Tuning a nanobody against a pentapeptide repeat protein

The starting design is a nanobody that sits mostly on the loops of a pentapeptide repeat-containing protein from Gammaproteobacteria. Nothing here has been measured: the structures and every effect on binding are a model's predictions.

Target sequence: MKNTTAKWRNHDYLASIIDSIDSIVAGRPIIRDADLSGITIGPFAILEQLKTANLFESRISNTDLSYSKISGSANDSSFMNVSFESASLNGALLCRSEIKNCNFSKSKLAINMDDAICEKTDFVKARFAGGSCGVEYGGRRVKFMDCDFTGAVFERVEFRASTFINCIFADAKFKKCDLRGARFEAGVLPLAAQFEDMDIPSQCR

Starting nanobody: QVQLVESGGGLVQAGGSLRLSCAASGFAVSSAIMYWYRQAPGKEREWVAAISPDGDRTEYADSVKGRFTISRDNAKNTVYLQMNSLKPEDTAVYYCYVIRKEEYWGQGTQVTVSA

Computed backbone of the complex, before any changes:
Amino acid sequence: MKNTTAKWRNHDYLASIIDSIDSIVAGRPIIRDADLSGITIGPFAILEQLKTANLFESRISNTDLSYSKISGSANDSSFMNVSFESASLNGALLCRSEIKNCNFSKSKLAINMDDAICEKTDFVKARFAGGSCGVEYGGRRVKFMDCDFTGAVFERVEFRASTFINCIFADAKFKKCDLRGARFEAGVLPLAAQFEDMDIPSQCR
Amino acid sequence: QVQLVESGGGLVQAGGSLRLSCAASGFAVSSAIMYWYRQAPGKEREWVAAISPDGDRTEYADSVKGRFTISRDNAKNTVYLQMNSLKPEDTAVYYCYVIRKEEYWGQGTQVTVSA
Repeated sequence: MKNTTAKWRNHDYLASIIDSIDSIVAGRPIIRDADLSGITIGPFAILEQLKTANLFESRISNTDLSYSKISGSANDSSFMNVSFESASLNGALLCRSEIKNCNFSKSKLAINMDDAICEKTDFVKARFAGGSCGVEYGGRRVKFMDCDFTGAVFERVEFRASTFINCIFADAKFKKCDLRGARFEAGVLPLAAQFEDMDIPSQCR
Repeated sequence: QVQLVESGGGLVQAGGSLRLSCAASGFAVSSAIMYWYRQAPGKEREWVAAISPDGDRTEYADSVKGRFTISRDNAKNTVYLQMNSLKPEDTAVYYCYVIRKEEYWGQGTQVTVSA
């Protein structure tokens, strides 16, 4: 497969997405129906104008952000029917963001998502990663409704006071996490064996 | 818990050099993208430099490329900004910045470059 780097030097492709790029550069982007797969936003972006950009207060729908590398704030954003398949959002903020009908399968999520709401979203084999020596990242008071965490890995993250409503946890693993106050409702609970080196939530014991 | 403390600012003549330090605590500088920003009087805060978590990549704003170098010392948990060939336009408060659970800024260190 050709890597996505060549795509981001192709003039015809860049012309086809120029409105989306301009929206990102202007800030608070509104993007619909775009192919932005492989985009890098932040200081290591291939496109110079994106090196100082982020997705703060964005409204993005029906858009392909698969294989993207996104850093910086995406707080207070709305993502609807967006693919983040195999994307890296390591170092991003998604606090108070609304995520609906999105695909985060195989994504890297060293992120903070305090007070976010995720609905009908695929996290299959996603990795919620924490810091090097303690609990970091994750999100407090997050609401996950109808989300699929099959094969997801949660390592050294917190989801304190977060609620998982009707979610799937087949083959998911929780390692060294802080889940104090987390609730699991309306779905099949994670099994006790899915928790390693941490306090197991009372519902799952 | 996360704290960033900048030092090394001061008054310097044009053409001179300064090295800024950002001592970090509450996380390992090797686990996050580390940034330098600056804010000149009456202007918006602007990005200056970034270093990747593994240290293999550094990037700079066009206005400082070739003159400034970002680096770090993981053992001291400290990030540096070596500033050479300083110009009066580089006069600003310089901030260390990181995103962890939220955005964290240091208090800043003043750099003043006289003509």

Residues are numbered sequentially along each chain, not by an antibody scheme. At one end of the interface, the nanobody's Ile33, Tyr35, Trp47, Ala50, Ser52, Arg57 and Glu59 gather around the target's Pro43 and Phe44. Glu59 and Lys65 form salt bridges to target Lys51 and Glu48, respectively. At the other end, CDR3 lies across target Leu93, Asn112, Glu136 and Tyr137. Each mutant is made from, and compared with, the best design so far, called the parent sequence.

The first mutant is Glu59→Gln in CDR2, and its predicted binding is weaker. Glu59 rests against target Pro43 and Phe44 while pairing with Lys51. Glutamine has a similar shape but no charge, so losing the salt bridge is a plausible cause, though the mutant cannot be placed reliably enough to check.

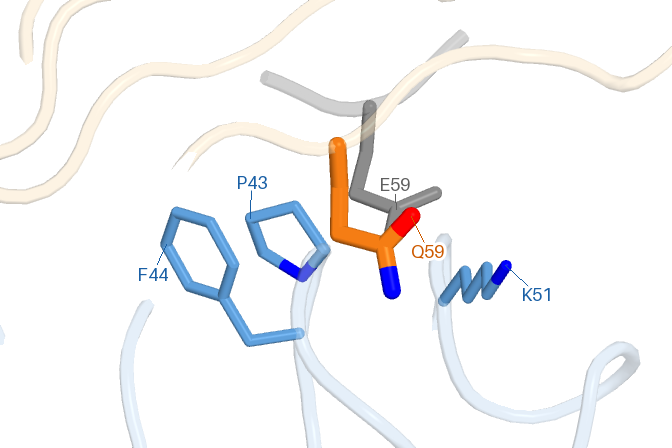
Glu59→Gln near target Pro43, Phe44 and Lys51, with the old side chain in gray, the new one in orange and target residues in blue. Throughout, dashed lines are the polar contacts of just the one model drawn; the discussion ignores those that don't recur across predictions.

Ala32→Val in CDR1 and Arg100→Tyr in CDR3 together give a predicted gain. Val32 grazes target Tyr137, where alanine had no steady contact. Tyr100 gives up arginine's salt bridge to target Glu136 and hydrogen bond to Tyr137, but still lies against both. Neighboring Lys101 leaves target Arg140 and Glu158 for Glu136. Both mutations enter the parent sequence.

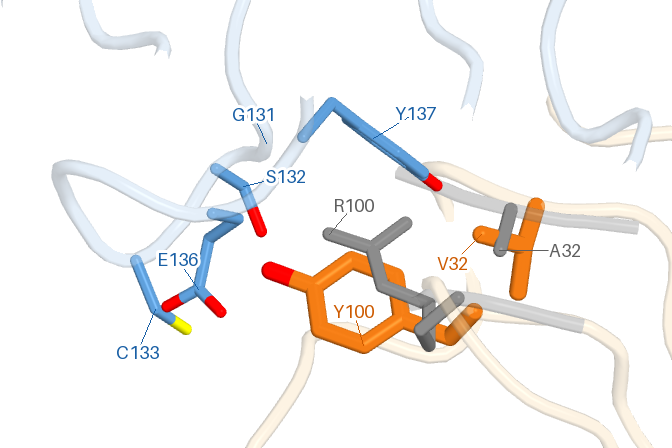
Ala32→Val and Arg100→Tyr near target Ser132, Glu136 and Tyr137.

The reversal Tyr100→Arg scores below the parent sequence. Its placement on the target is uncertain, but because Val32 remains, the comparison isolates a benefit from tyrosine. An aromatic ring may fit against target Glu136 and Tyr137 better than a flexible, charged chain.

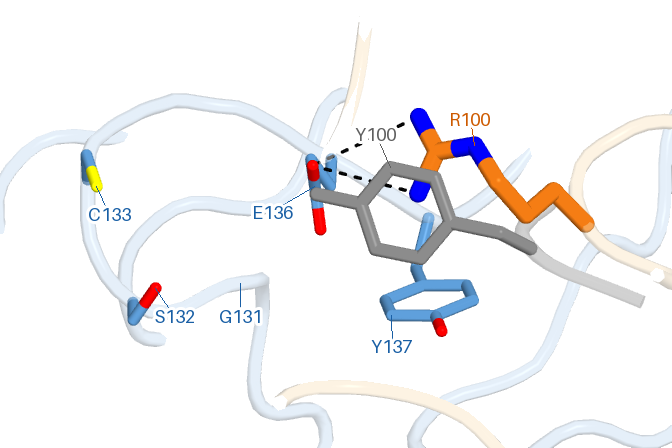
Tyr100→Arg beside target Glu136 and Tyr137.

Lys101→Phe in CDR3 is expected to hurt badly. Lys101 touches target Glu136 and hydrogen bonds to Asn112 through its backbone. No dependable binding position emerges with phenylalanine, perhaps because the rigid ring is too bulky for this spot.

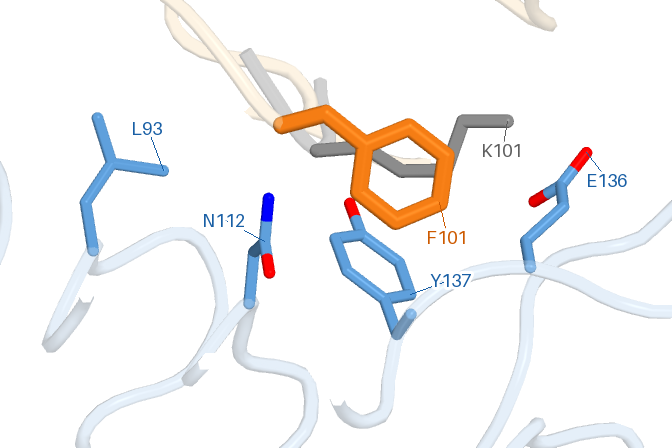
Lys101→Phe among target Leu93, Asn112, Glu136 and Tyr137.

With Ser31→Asp in CDR1, predicted binding is much stronger. Serine only brushes target Ser132, whereas aspartate settles against Gly131 and Ser132 and hydrogen bonds to both the backbone and side chain of Ser132. A carboxylate is a good hydrogen bond acceptor and probably anchors this loop. Asp31 is carried forward.

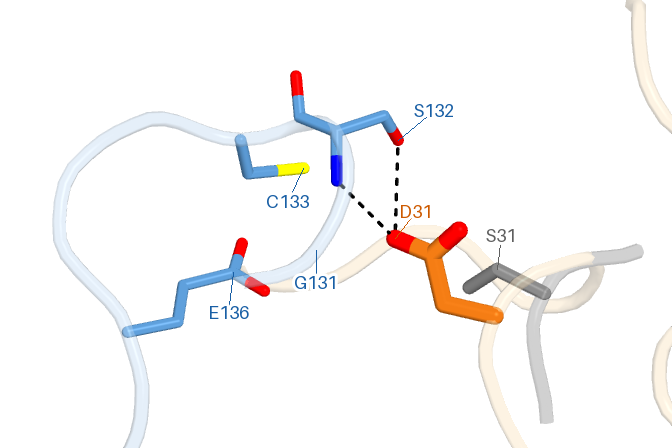
Ser31→Asp beside target Gly131 and Ser132.

For Glu59→Asp, the predicted effect is negative. The salt bridge to target Lys51 survives, and a hydrogen bond to the Phe44 backbone appears. However, binder residues 33, 47 and 59 all lose contact with target Pro43, and Ile33 also leaves Phe44. The shorter acid may reach its partner at the expense of the surrounding packing.

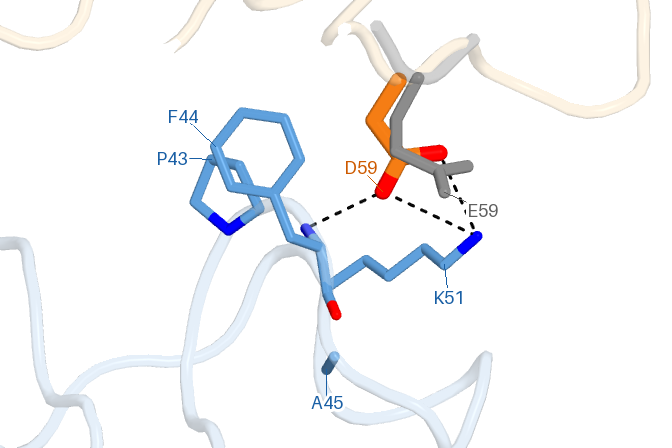
Glu59→Asp near target Pro43, Phe44 and Lys51.

Gly55→Asp in CDR2 leaves predicted binding about the same. Neither residue makes steady contact with the target, and the parent sequence keeps glycine.

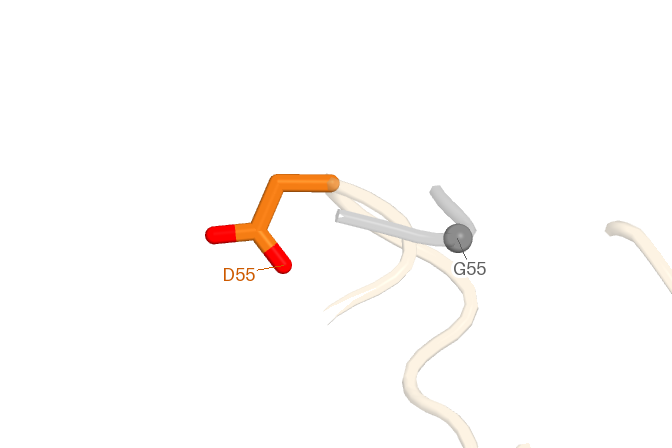
Gly55→Asp, with the old binder laid onto the new pose and no target residue close enough to draw.

Pairing Thr58→Ile in CDR2 with Tyr100→Asn produces a predicted loss. Position 58 just skims target Phe44 either way. Asn100 trades tyrosine's packing against target Tyr137 for glancing contacts with Leu93, Glu136 and Tyr137, while binder Lys101 ends up near target Asp114 and Arg140. The missing ring is the likelier cause, although the two mutations are not separated.

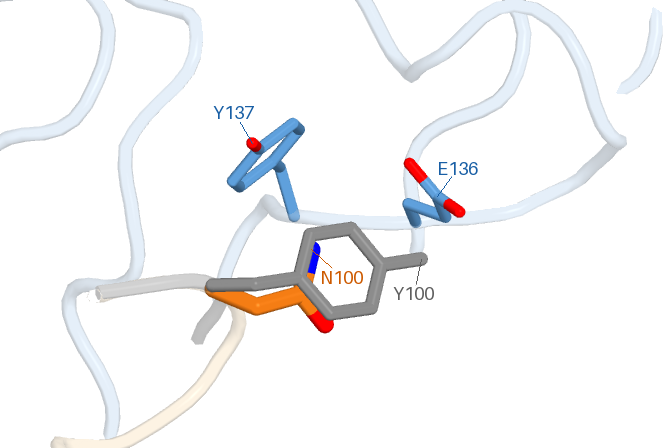
Tyr100→Asn beside target Glu136 and Tyr137.

The CDR1 mutant with Ala28→Thr and Tyr35→Thr scores far below the parent sequence. Thr28 turns a faint contact with target Ser132 into a hydrogen bond. Thr35, however, loses tyrosine's contact with target Pro43, and binder Glu59 comes off that proline too. Aromatic rings pack well against proline, so this loss may outweigh the new bond.

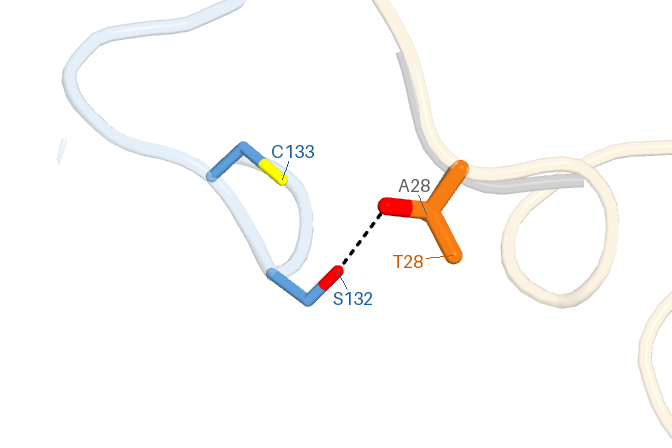
Ala28→Thr near target Ser132 and Cys133.

Asp31→Thr with Ala50→Trp in CDR2 makes predicted binding much weaker. The mutant has no trustworthy modelled position. Threonine may fail to reproduce aspartate's hydrogen bonds to target Ser132, and tryptophan may crowd Pro43 where alanine fits. Either or both could be responsible.

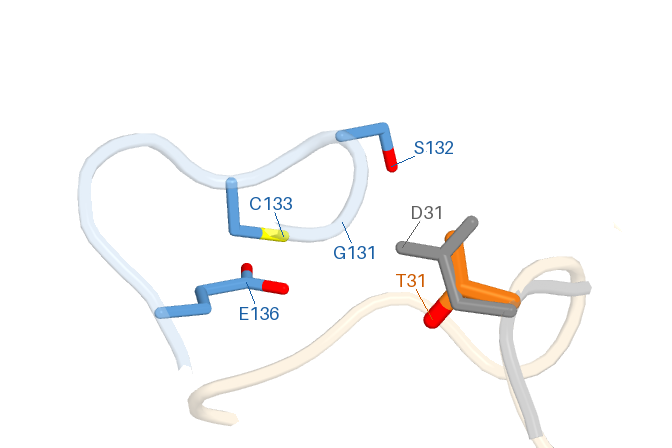
Asp31→Thr near target Gly131 and Ser132, with the mutant laid onto the earlier design's pose.

Val32→Ser plus Glu59→Val brings a large predicted loss. Ser32 drops the light contact with target Tyr137. Val59 still meets target Pro43 and Phe44 but cannot pair with Lys51, and binder Trp47 loses Pro43. This fits a preference for glutamate at 59, though Ser32 may share the blame.

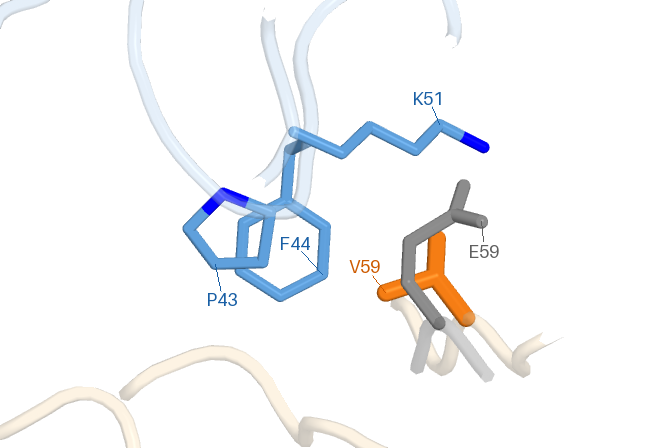
Glu59→Val near target Pro43, Phe44 and Lys51.

Arg57→Thr in CDR2 scores about level with the parent sequence and is not kept. Both side chains lean on target Phe44, which suggests that this contact needs neither arginine's length nor its charge.

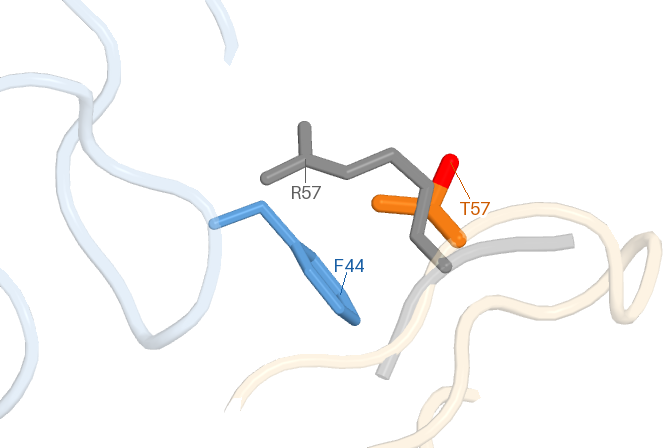
Arg57→Thr beside target Phe44.

Together, Ile33→Leu in CDR1 and Arg57→Lys are expected to hurt. Leu33 retains the contacts with target Pro43 and Phe44, and Lys57 still touches Phe44 but now sits near target Lys69. Repulsion between the lysines could contribute, as could leucine's different branching.

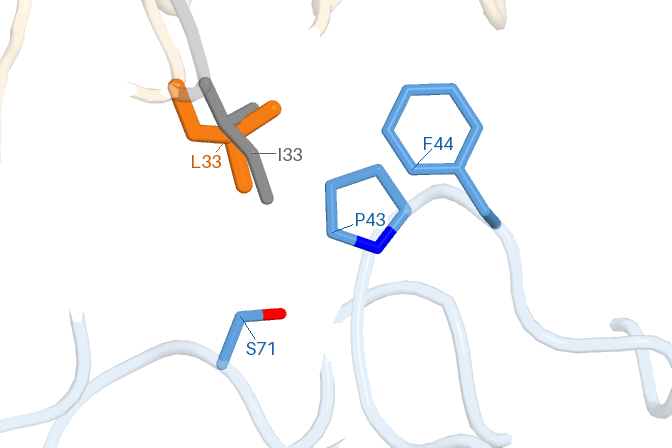
Ile33→Leu near target Pro43, Phe44 and Ser71.

The predicted effect of Asp31→Glu is roughly neutral. Glutamate preserves the packing against target Gly131 and Ser132 and the hydrogen bonds to Ser132, although it approaches the like-charged Glu136. Either acid seems to serve, and Asp31 stays.

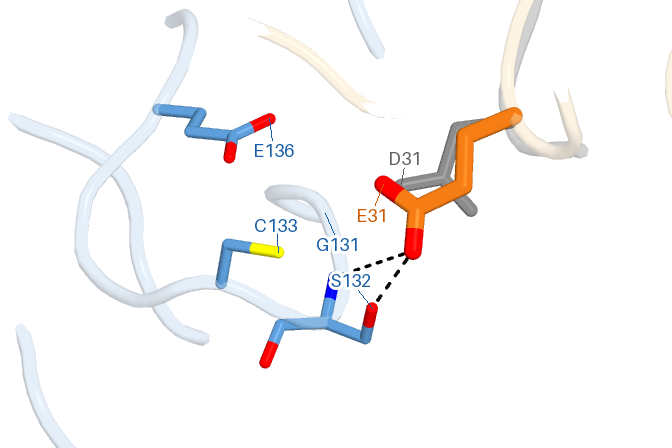
Asp31→Glu near target Gly131, Ser132 and Glu136.

Lys101→Ala scores above the parent sequence and is carried forward. Alanine keeps the backbone hydrogen bond to target Asn112 and the contacts with Glu136 and Tyr137, so the contacts alone do not explain the gain. Taken with the phenylalanine result, it suggests that a small side chain fits best here.

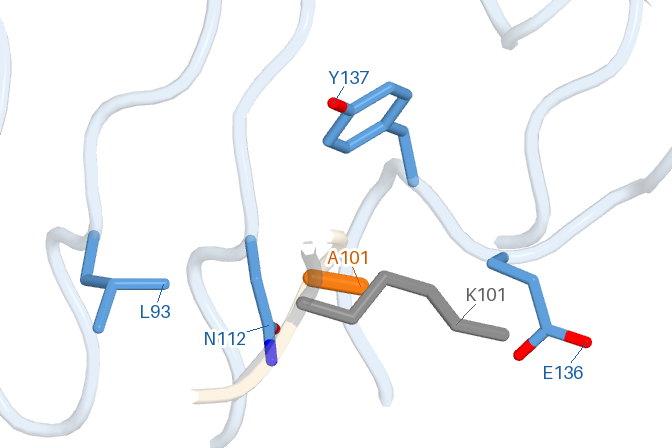
Lys101→Ala among target Leu93, Asn112, Glu136 and Tyr137.

For Ala50→Trp combined with Glu59→Pro, the predicted effect is strongly negative. Both original residues touch target Pro43, and the mutant's placement is unreliable. Proline cannot form the salt bridge to target Lys51 and restricts the backbone, while tryptophan adds considerable bulk. Their effects cannot be told apart.

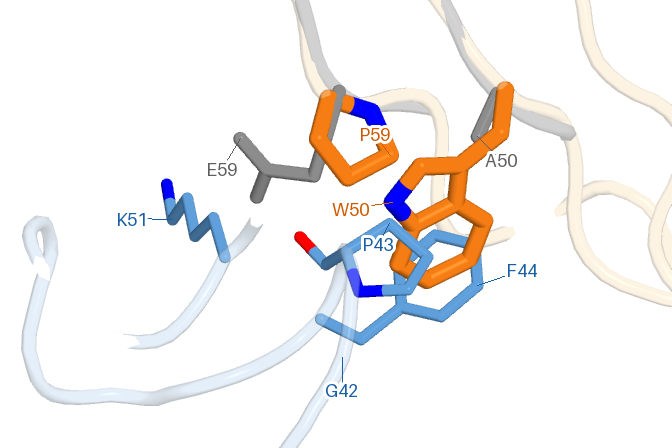
Ala50→Trp and Glu59→Pro near target Pro43, Phe44 and Lys51, with the mutant laid onto the earlier design's pose.

Asp31→Glu with Glu102→Arg in CDR3 is expected to help, and both mutations are kept. Glu31 holds target Gly131 and Ser132 as aspartate did. Position 102 still grazes target Leu93 and swaps a faint contact with Asn112 for one with Asp114. Since Asp31→Glu was neutral earlier, a positive charge near Asp114 is a plausible explanation, but Arg102 is never tested alone.

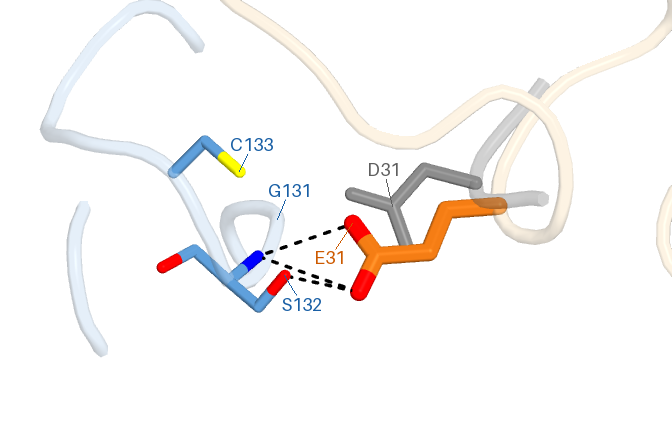
Asp31→Glu beside target Gly131, Ser132 and Cys133.

That mutant is the best design overall, carrying Ser31→Glu, Ala32→Val, Arg100→Tyr, Lys101→Ala and Glu102→Arg. It scores far above the starting nanobody, and its interface is predicted with confidence.

Final nanobody: QVQLVESGGGLVQAGGSLRLSCAASGFAVSEVIMYWYRQAPGKEREWVAAISPDGDRTEYADSVKGRFTISRDNAKNTVYLQMNSLKPEDTAVYYCYVIYAREYWGQGTQVTVSA

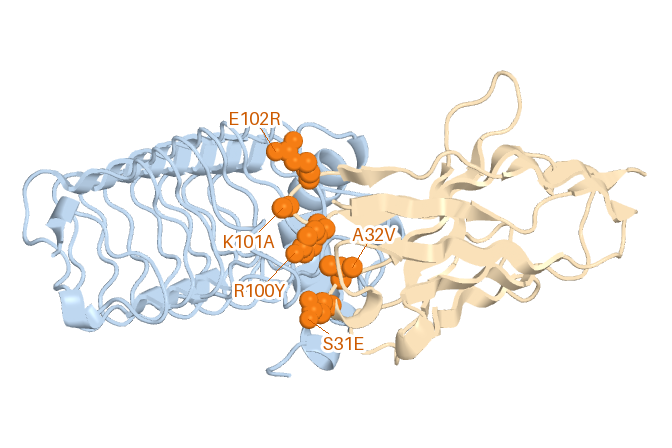
The whole final complex, with the target in pale blue, the nanobody in pale orange and side chains that differ from the start as orange spheres.

Against this target, the predictions favor an acid at binder position 31 to hydrogen bond with target Ser132, and tyrosine at 100 to lie against target Tyr137. At 101 they favor a small residue, whose backbone can still bond to target Asn112. Around target Pro43 and Phe44, they favor glutamate at binder position 59, which combines packing with a salt bridge to target Lys51. Paired mutations give more tentative support to keeping the binder's Ile33, aromatic Tyr35 and small Ala50, and to arginine at 102. Positions 55 and 57 look more forgiving. The changes to avoid, by these predictions, are large rings at 101 and probably 50, removal of the tyrosine at 100 and probably 35, and any shortening or neutralizing of Glu59.